# Side-chain replacements in a nanobody against an RBP11-like protein

The target is the DNA-directed RNA polymerase RBP11-like dimerisation domain-containing protein from Aphidomorpha.

Target sequence: MTELLEDDVNIGPSELDRTFVFEDEGHTLGSLLTYILESFPETDFCAYSIRHPSENKIYLRLKVKNGHTVEDVFKRGFQELNQLLNHVKKTFNKAISTYEDTKATE

Starting nanobody, numbered sequentially along the chain: EVQLVESGGGLVQPGGSLTLSCAASGSTISIYGMAWYRQAPGKKRELVAGITLYGVTYYMDSVKGRFTISRDNAKNSVYLQMNSLRAEDTAVYYCTAYAGYGGKDGLTQYWGQGTLVTVSS

Folding the sequences together gives this model.
Amino acid sequence: MTELLEDDVNIGPSELDRTFVFEDEGHTLGSLLTYILESFPETDFCAYSIRHPSENKIYLRLKVKNGHTVEDVFKRGFQELNQLLNHVKKTFNKAISTYEDTKATE
Amino acid sequence: EVQLVESGGGLVQPGGSLTLSCAASGSTISIYGMAWYRQAPGKKRELVAGITLYGVTYYMDSVKGRFTISRDNAKNSVYLQMNSLRAEDTAVYYCTAYAGYGGKDGLTQYWGQGTLVTVSS
Repeated sequence: MTELLEDDVNIGPSELDRTFVFEDEGHTLGSLLTYILESFPETDFCAYSIRHPSENKIYLRLKVKNGHTVEDVFKRGFQELNQLLNHVKKTFNKAISTYEDTKATE
Repeated sequence: EVQLVESGGGLVQPGGSLTLSCAASGSTISIYGMAWYRQAPGKKRELVAGITLYGVTYYMDSVKGRFTISRDNAKNSVYLQMNSLRAEDTAVYYCTAYAGYGGKDGLTQYWGQGTLVTVSS
């Protein structure tokens, strides 16, 4: 199970700019988290990279504006990702139900 | 191109309550994250509360437990319920919409004109 490795970075010098390391992850997690985190007005910078493909990990840097913390914005990002996935599940289930109803009336 | 109009500001005594409303037009808010910012005289504009595209709410520390943000996509509106108001909550409150998951290049923040909240005895 992939975990957020906040302590792994020896926490960068400020609460405003930090790089997180995600073990056994690739472009799927990197692109999803970066996309979500960049959508927030508090985000100054967010990007992920794979420094060495053989390491099977990603480095995700998050920098936020004064008055906010990387921890809060990152947690918000995770919560939003969860809600997005729940929305996709609900949309899929509704589509399946509609298809079954339409098929039954034909 | 969403237009935002805030209402519900006014004068209230310390400990009182007030509900701010933000009516959106020109676009549905269902494609935006929404937030309230405030600016007191001589101070920087600061985030008060936000609600994401999929419903995650977040608050600045000083208003947690006192303020509640909500959205009603069907009415194209956002609300800020403010309870236990304090003098330091006195400010012009602005409703804002920010691009959701597709608006990276144009992380454009749309702003209303603001509504004044004064907390004074």

All structures and outcomes here are computed predictions, not measurements.

Trial 1. Y54K, in CDR2, ranks far worse than the starting design. The binder's Tyr54 lies against Glu80, Gln83, Leu84 and His87 on a target helix, and makes a backbone hydrogen bond with Glu80. The lysine variant has no reliable pose, probably because a thin, charged chain cannot cover this partly hydrophobic patch as a ring does.

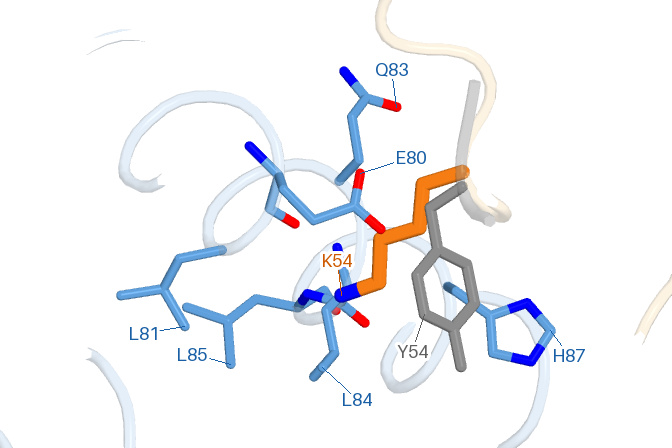
Y54K overlaid on the starting pose, with the old side chain gray, the new one orange, and target residues including Glu80, Gln83, Leu84 and His87 blue. Only one of the repeated predictions is pictured each time, with dashes for its possible hydrogen bonds; some don't hold up in repeat predictions, and the text doesn't count them.

Trial 2. Y98M, in CDR3, also ranks far worse. Tyr98 rests on the target's Ser39, Phe40 and Pro41, where a helix runs into a loop. With methionine the nanobody is not convincingly placed, suggesting that the starting design depends on the ring's packing here.

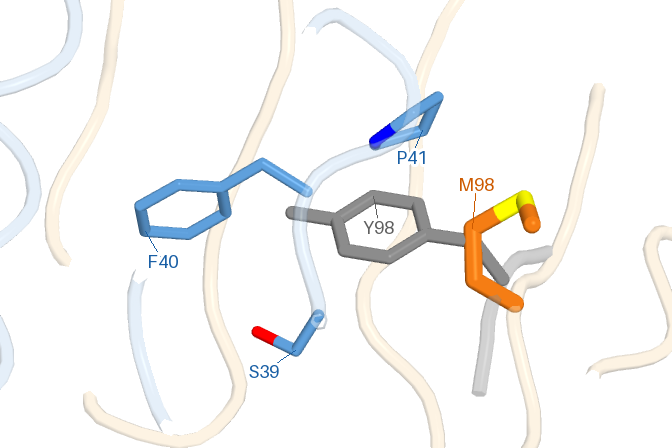
Y98M beside target Ser39, Phe40 and Pro41.

Trial 3. With Q109L, the design ranks far worse. Gln109 of CDR3 leans on target Pro41, and leucine leaves no dependable model of the complex. A hydrophobic side chain should suit proline, so that contact does not explain the loss.

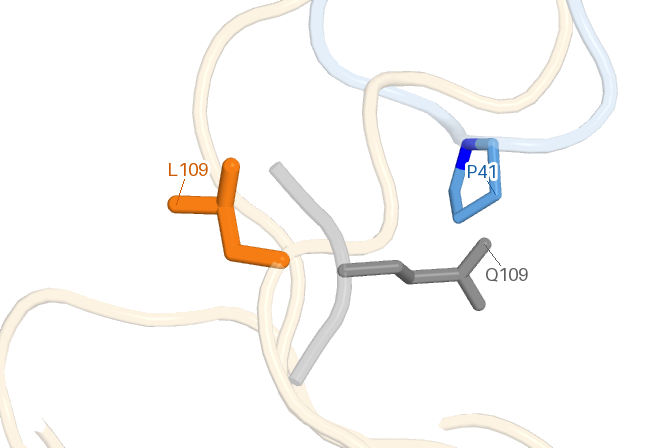
Q109L next to target Pro41.

Trial 4. Y32K ranks better and becomes the incumbent. In CDR1, Tyr32 has no consistent partner, whereas lysine reaches target Ser39. That new packing may account for the gain, although binder Leu47 leaves target His68, and binder Tyr101 stops packing against target Tyr35 and Ile36.

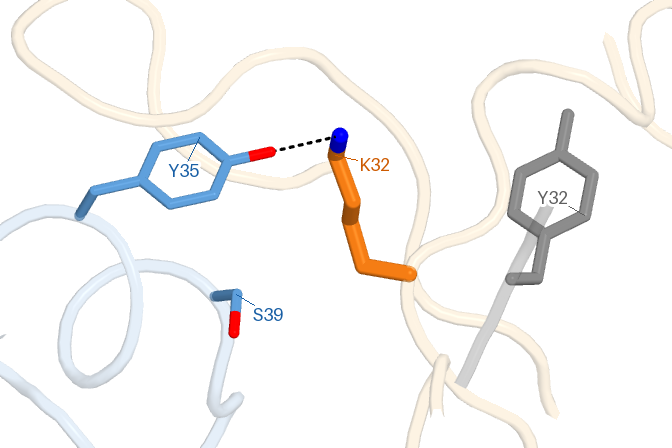
Y32K with target Tyr35 and Ser39.

Trial 5. G55R/G103N ranks far worse than the incumbent. Gly55 in CDR2 only grazes target Glu80, while Gly103 in CDR3 makes a backbone hydrogen bond with target Glu38. The variant's pose is uncertain. Either site may need glycine's small size or backbone freedom, but the two effects cannot be separated.

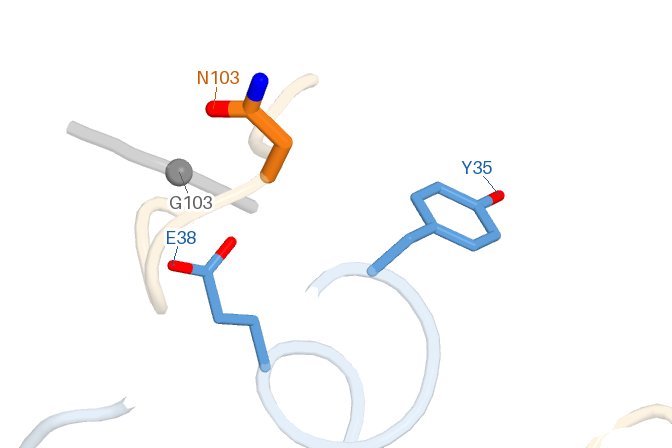
G103N near target Tyr35 and Glu38.

Trial 6. Y54L leaves the design ranking far worse. Leucine offers hydrophobic surface to target Leu84, yet no clear binding mode emerges. Hydrophobicity alone seems a poor substitute for a broad ring that spans the target helix from Glu80 to His87.

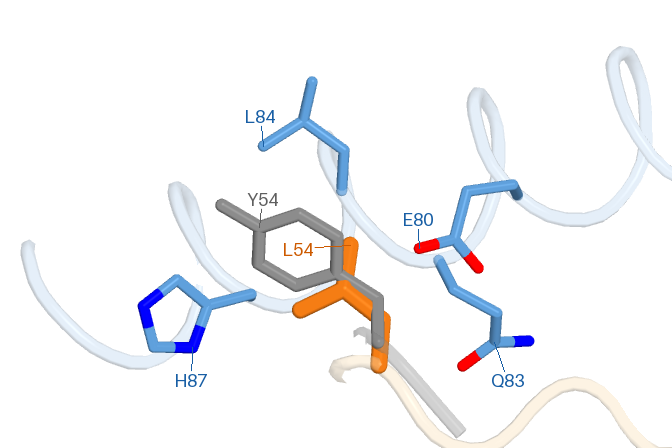
Y54L against target Glu80, Gln83, Leu84 and His87.

Trial 7. Y54K, now alongside the binder's Lys32, again ranks far worse. The complex is once more poorly defined, so any attraction between lysine and target Glu80 apparently cannot repay the lost aromatic packing.

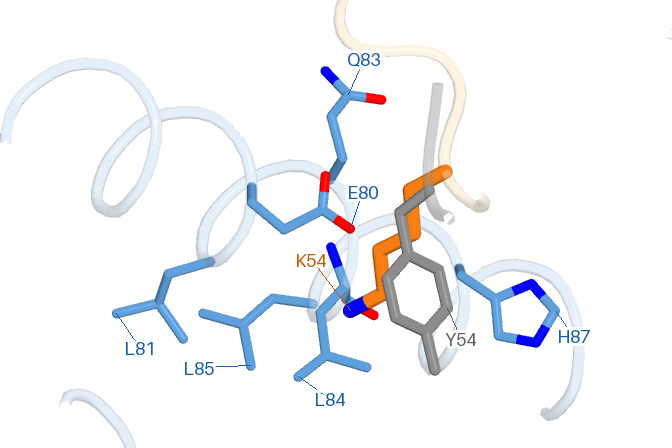
Y54K among target Glu80, Gln83, Leu84 and His87.

Trial 8. Y98M/Y101R ranks better, and both replacements carry forward. In the incumbent, Tyr98 packs only against target Pro41, while methionine covers Ser39 and Phe40 as well. Neither tyrosine nor arginine at CDR3 position 101 holds a lasting contact. Binder Gly33 gains a backbone-to-backbone hydrogen bond with target Ser39, and target His68 picks up a hydrogen bond from framework Tyr37 and packing from framework Leu47. The contrast with trial 2 suggests that methionine needs the binder's Lys32, Arg101 or both.

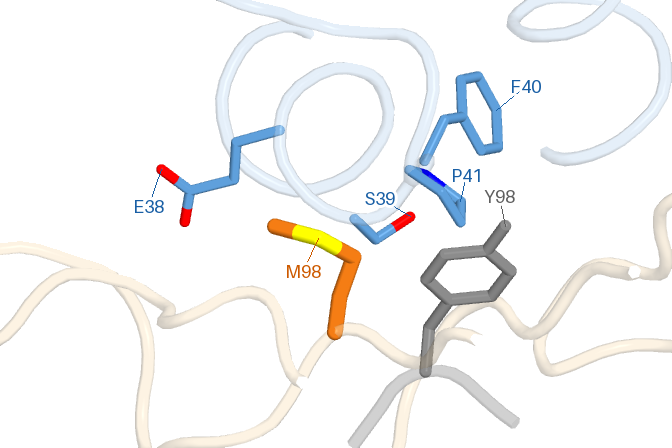
Y98M with target Glu38, Ser39, Phe40 and Pro41.

Trial 9. The reversion M98Y ranks worse. Tyrosine again reaches only target Pro41, and the contacts just gained by binder Gly33, Tyr37 and Leu47 disappear. Since the binder keeps Arg101, this isolates a benefit of Met98 in this background. Its flexible chain may let the neighboring backbone settle closer to the target.

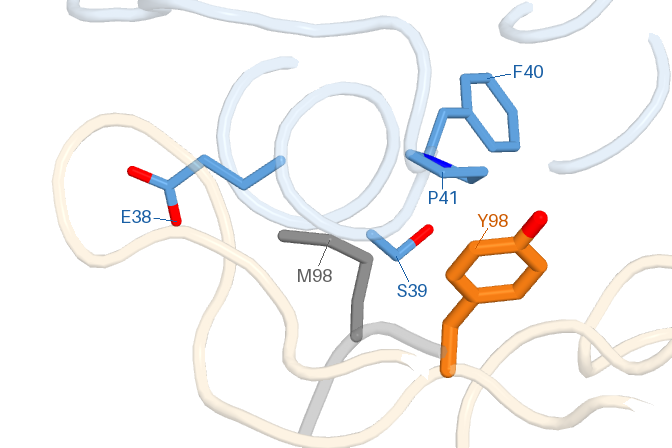
M98Y with target Glu38, Ser39, Phe40 and Pro41.

Trial 10. K32V ranks far worse. Lys32 lies against target Ser39, and with valine the nanobody finds no trustworthy placement. A short, branched side chain may fail to reach that serine, or may disturb the backbone bond made by binder Gly33 next door.

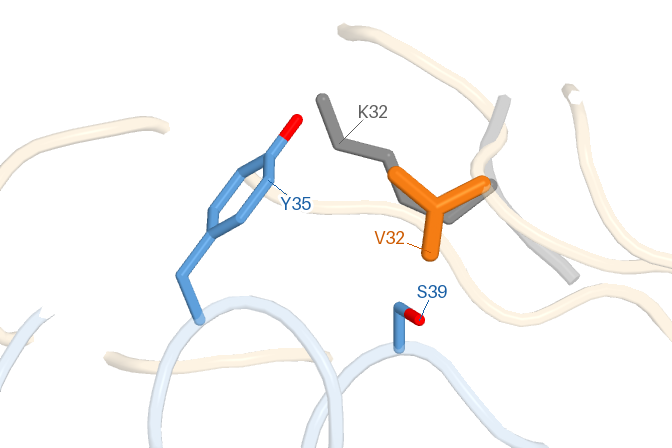
K32V near target Tyr35 and Ser39.

Trial 11. With V56Y, in CDR2, the design ranks better and takes over as incumbent. Valine touches target Gln79 and Glu80, whereas tyrosine lies against Arg76 and Gln79, whose long side chains plausibly suit a flat ring. Binder Tyr54 gains a hydrogen bond to target Tyr35 and a backbone one with Gln83, and binder Tyr58 gains one to target Arg76. These seem to outweigh the loss of binder Tyr37's bond to target His68 and of binder Leu107's contact with target Ser39.

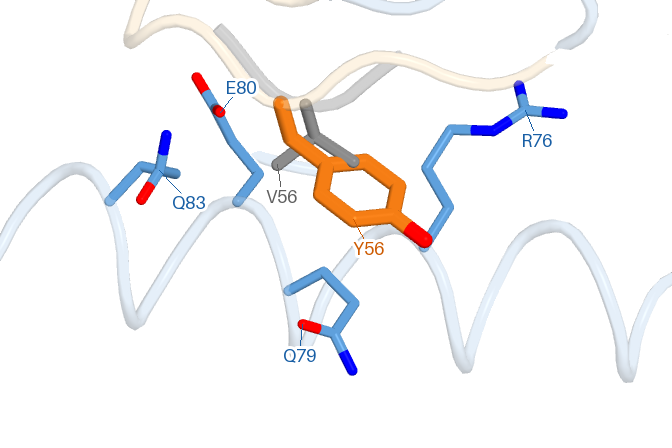
V56Y beside target Arg76, Gln79, Glu80 and Gln83.

Trial 12. L53V/Y56V ranks far worse. Leu53 in CDR2 makes a backbone hydrogen bond with target Glu80, and Tyr56 covers target Arg76 and Gln79; the variant has no credible pose. It differs from the previous incumbent only by L53V, which implicates that replacement beyond the cost of losing the ring. Branching close to the backbone may distort the loop.

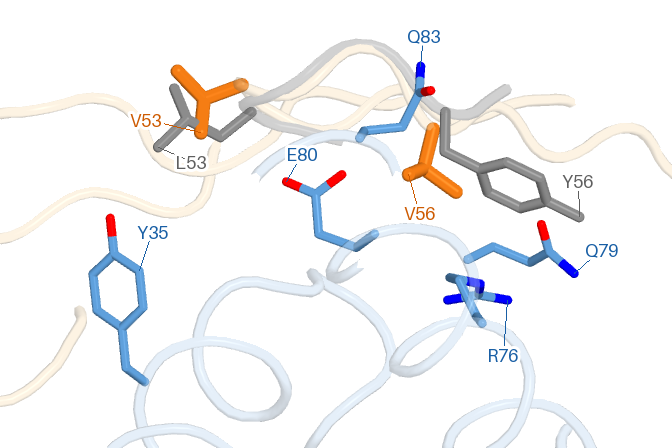
L53V/Y56V with target Tyr35, Arg76, Gln79, Glu80 and Gln83.

Trial 13. For Y54D, the ranking is far worse. Aspartate gives up the ring that covers the target helix and the hydroxyl available to target Tyr35, and no reliable complex results. Repulsion from target Glu80 may contribute, but lysine and leucine also fare badly, so the missing tyrosine is the likelier common cause.

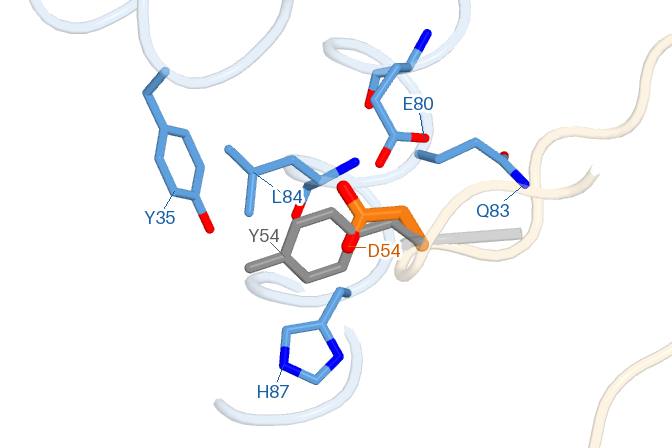
Y54D among target Tyr35, Glu80, Gln83, Leu84 and His87.

Trial 14. T52K/M98N ranks far worse. Thr52 in CDR2 fits among target Phe40, Arg76 and Glu80, hydrogen-bonding to the last, while Met98 covers target Ser39 to Pro41. The variant cannot be placed with confidence. Lysine may crowd the first site and asparagine may be too short and polar for the second, but neither can be blamed individually.

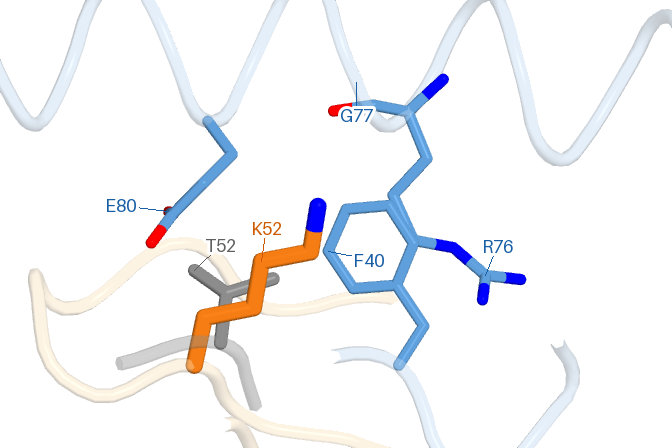
T52K with target Phe40, Arg76, Gly77 and Glu80.

Trial 15. L107K, in CDR3, ranks far worse. Leucine rests against target Glu38, but lysine keeps no regular contact despite its complementary charge. Binder Gly33 and Tyr37 lose their hydrogen bonds to target Ser39 and Glu42, respectively, and binder Thr52 leaves target Arg76. New packing of binder Tyr37 and Leu47 against target Pro41, and of binder Arg101 against target Glu38, apparently does not compensate. Leucine may help seat the whole loop.

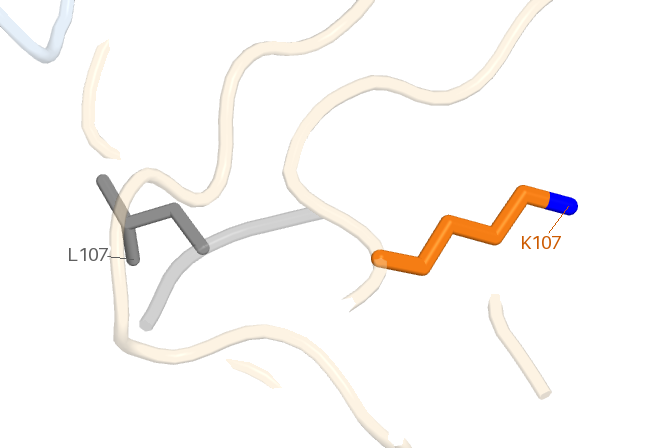
L107K, with the old binder overlaid on the new pose and no target residue near enough to draw.

Trial 16. L53D gives a design that ranks far worse. Leu53 makes its backbone bond with target Glu80, so aspartate would bring two negative charges close, and the pose becomes uncertain. Since neutral valine also seems poorly tolerated, leucine's shape and bulk probably matter in positioning CDR2.

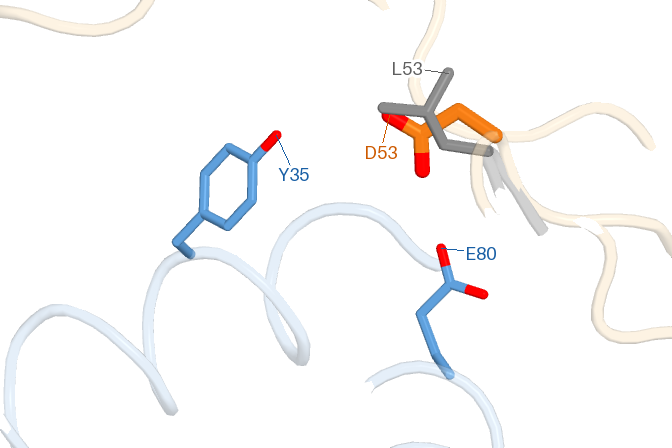
L53D near target Tyr35 and Glu80.

Trial 17. Q109E ranks worse. Glutamine touches target Pro41 and hydrogen-bonds to target Lys65. Glutamate forms a salt bridge with that lysine but also sits near the like charge of target Asp44. The pose shifts, bringing binder Ala35 onto target Pro41 and moving binder Tyr37 from target Glu42 to His68. Binder Lys32 and Thr52 lose their packing against target Ser39 and Arg76, respectively. The repulsion and rearrangement seem to cost more than the salt bridge returns.

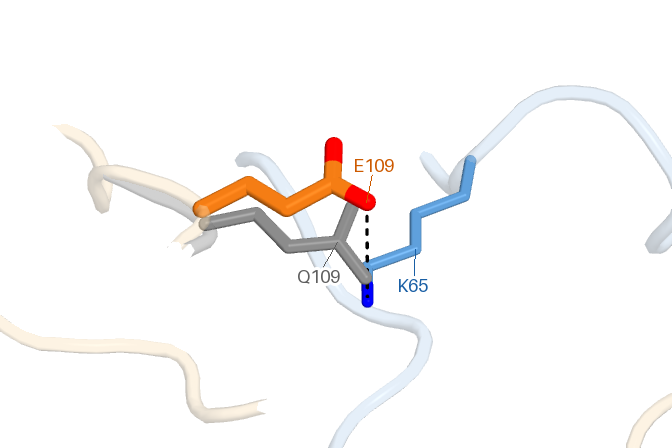
Q109E beside target Lys65, with the old binder overlaid on the new pose.

The best design overall comes from trial 11 and carries Y32K/V56Y/Y98M/Y101R. It ranks far better than the start, and its interface is predicted with confidence.

Final sequence: EVQLVESGGGLVQPGGSLTLSCAASGSTISIKGMAWYRQAPGKKRELVAGITLYGYTYYMDSVKGRFTISRDNAKNSVYLQMNSLRAEDTAVYYCTAMAGRGGKDGLTQYWGQGTLVTVSS

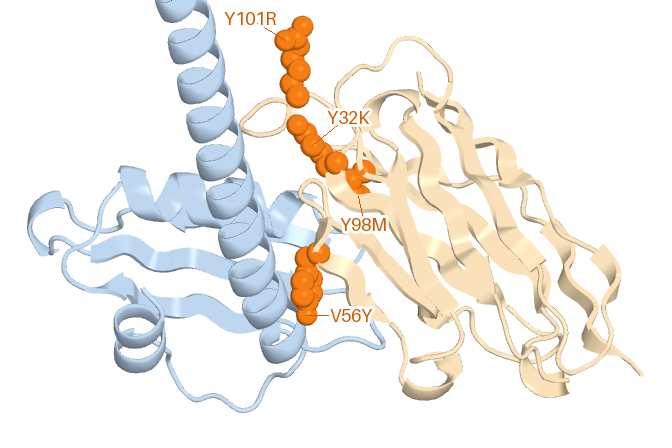
The final complex, with the target pale blue, the binder pale orange and the side chains that differ from the start as orange spheres.

The predictions favor a binder that covers two neighboring patches. Along the target helix from Arg76 to His87, they favor an aromatic CDR2, with Tyr54 over target Leu84 and His87, Tyr56 against target Arg76 and Gln79, and Tyr58 bridging target Arg76 and Glu42. The binder's small, polar Thr52 and the backbone at Leu53 supply hydrogen bonds to target Glu80.

Around target Glu38 to Glu42, they favor a long side chain at binder position 32, hydrophobic Leu107 and neutral, polar Gln109. Flexible Met98 is preferred with Lys32 and Arg101 present, but not on its own. Binder Gly33 and Gly103 add backbone hydrogen bonds, and framework Tyr37 and Leu47 meet target Glu42.

The predictions disfavor removing the ring at binder position 54, putting valine at 32 or 53, and enlarging Gly55 and Gly103 together. They also disfavor charge at 53, 54, 107 or 109, at least in the forms tried, even where the target offers an opposite charge nearby.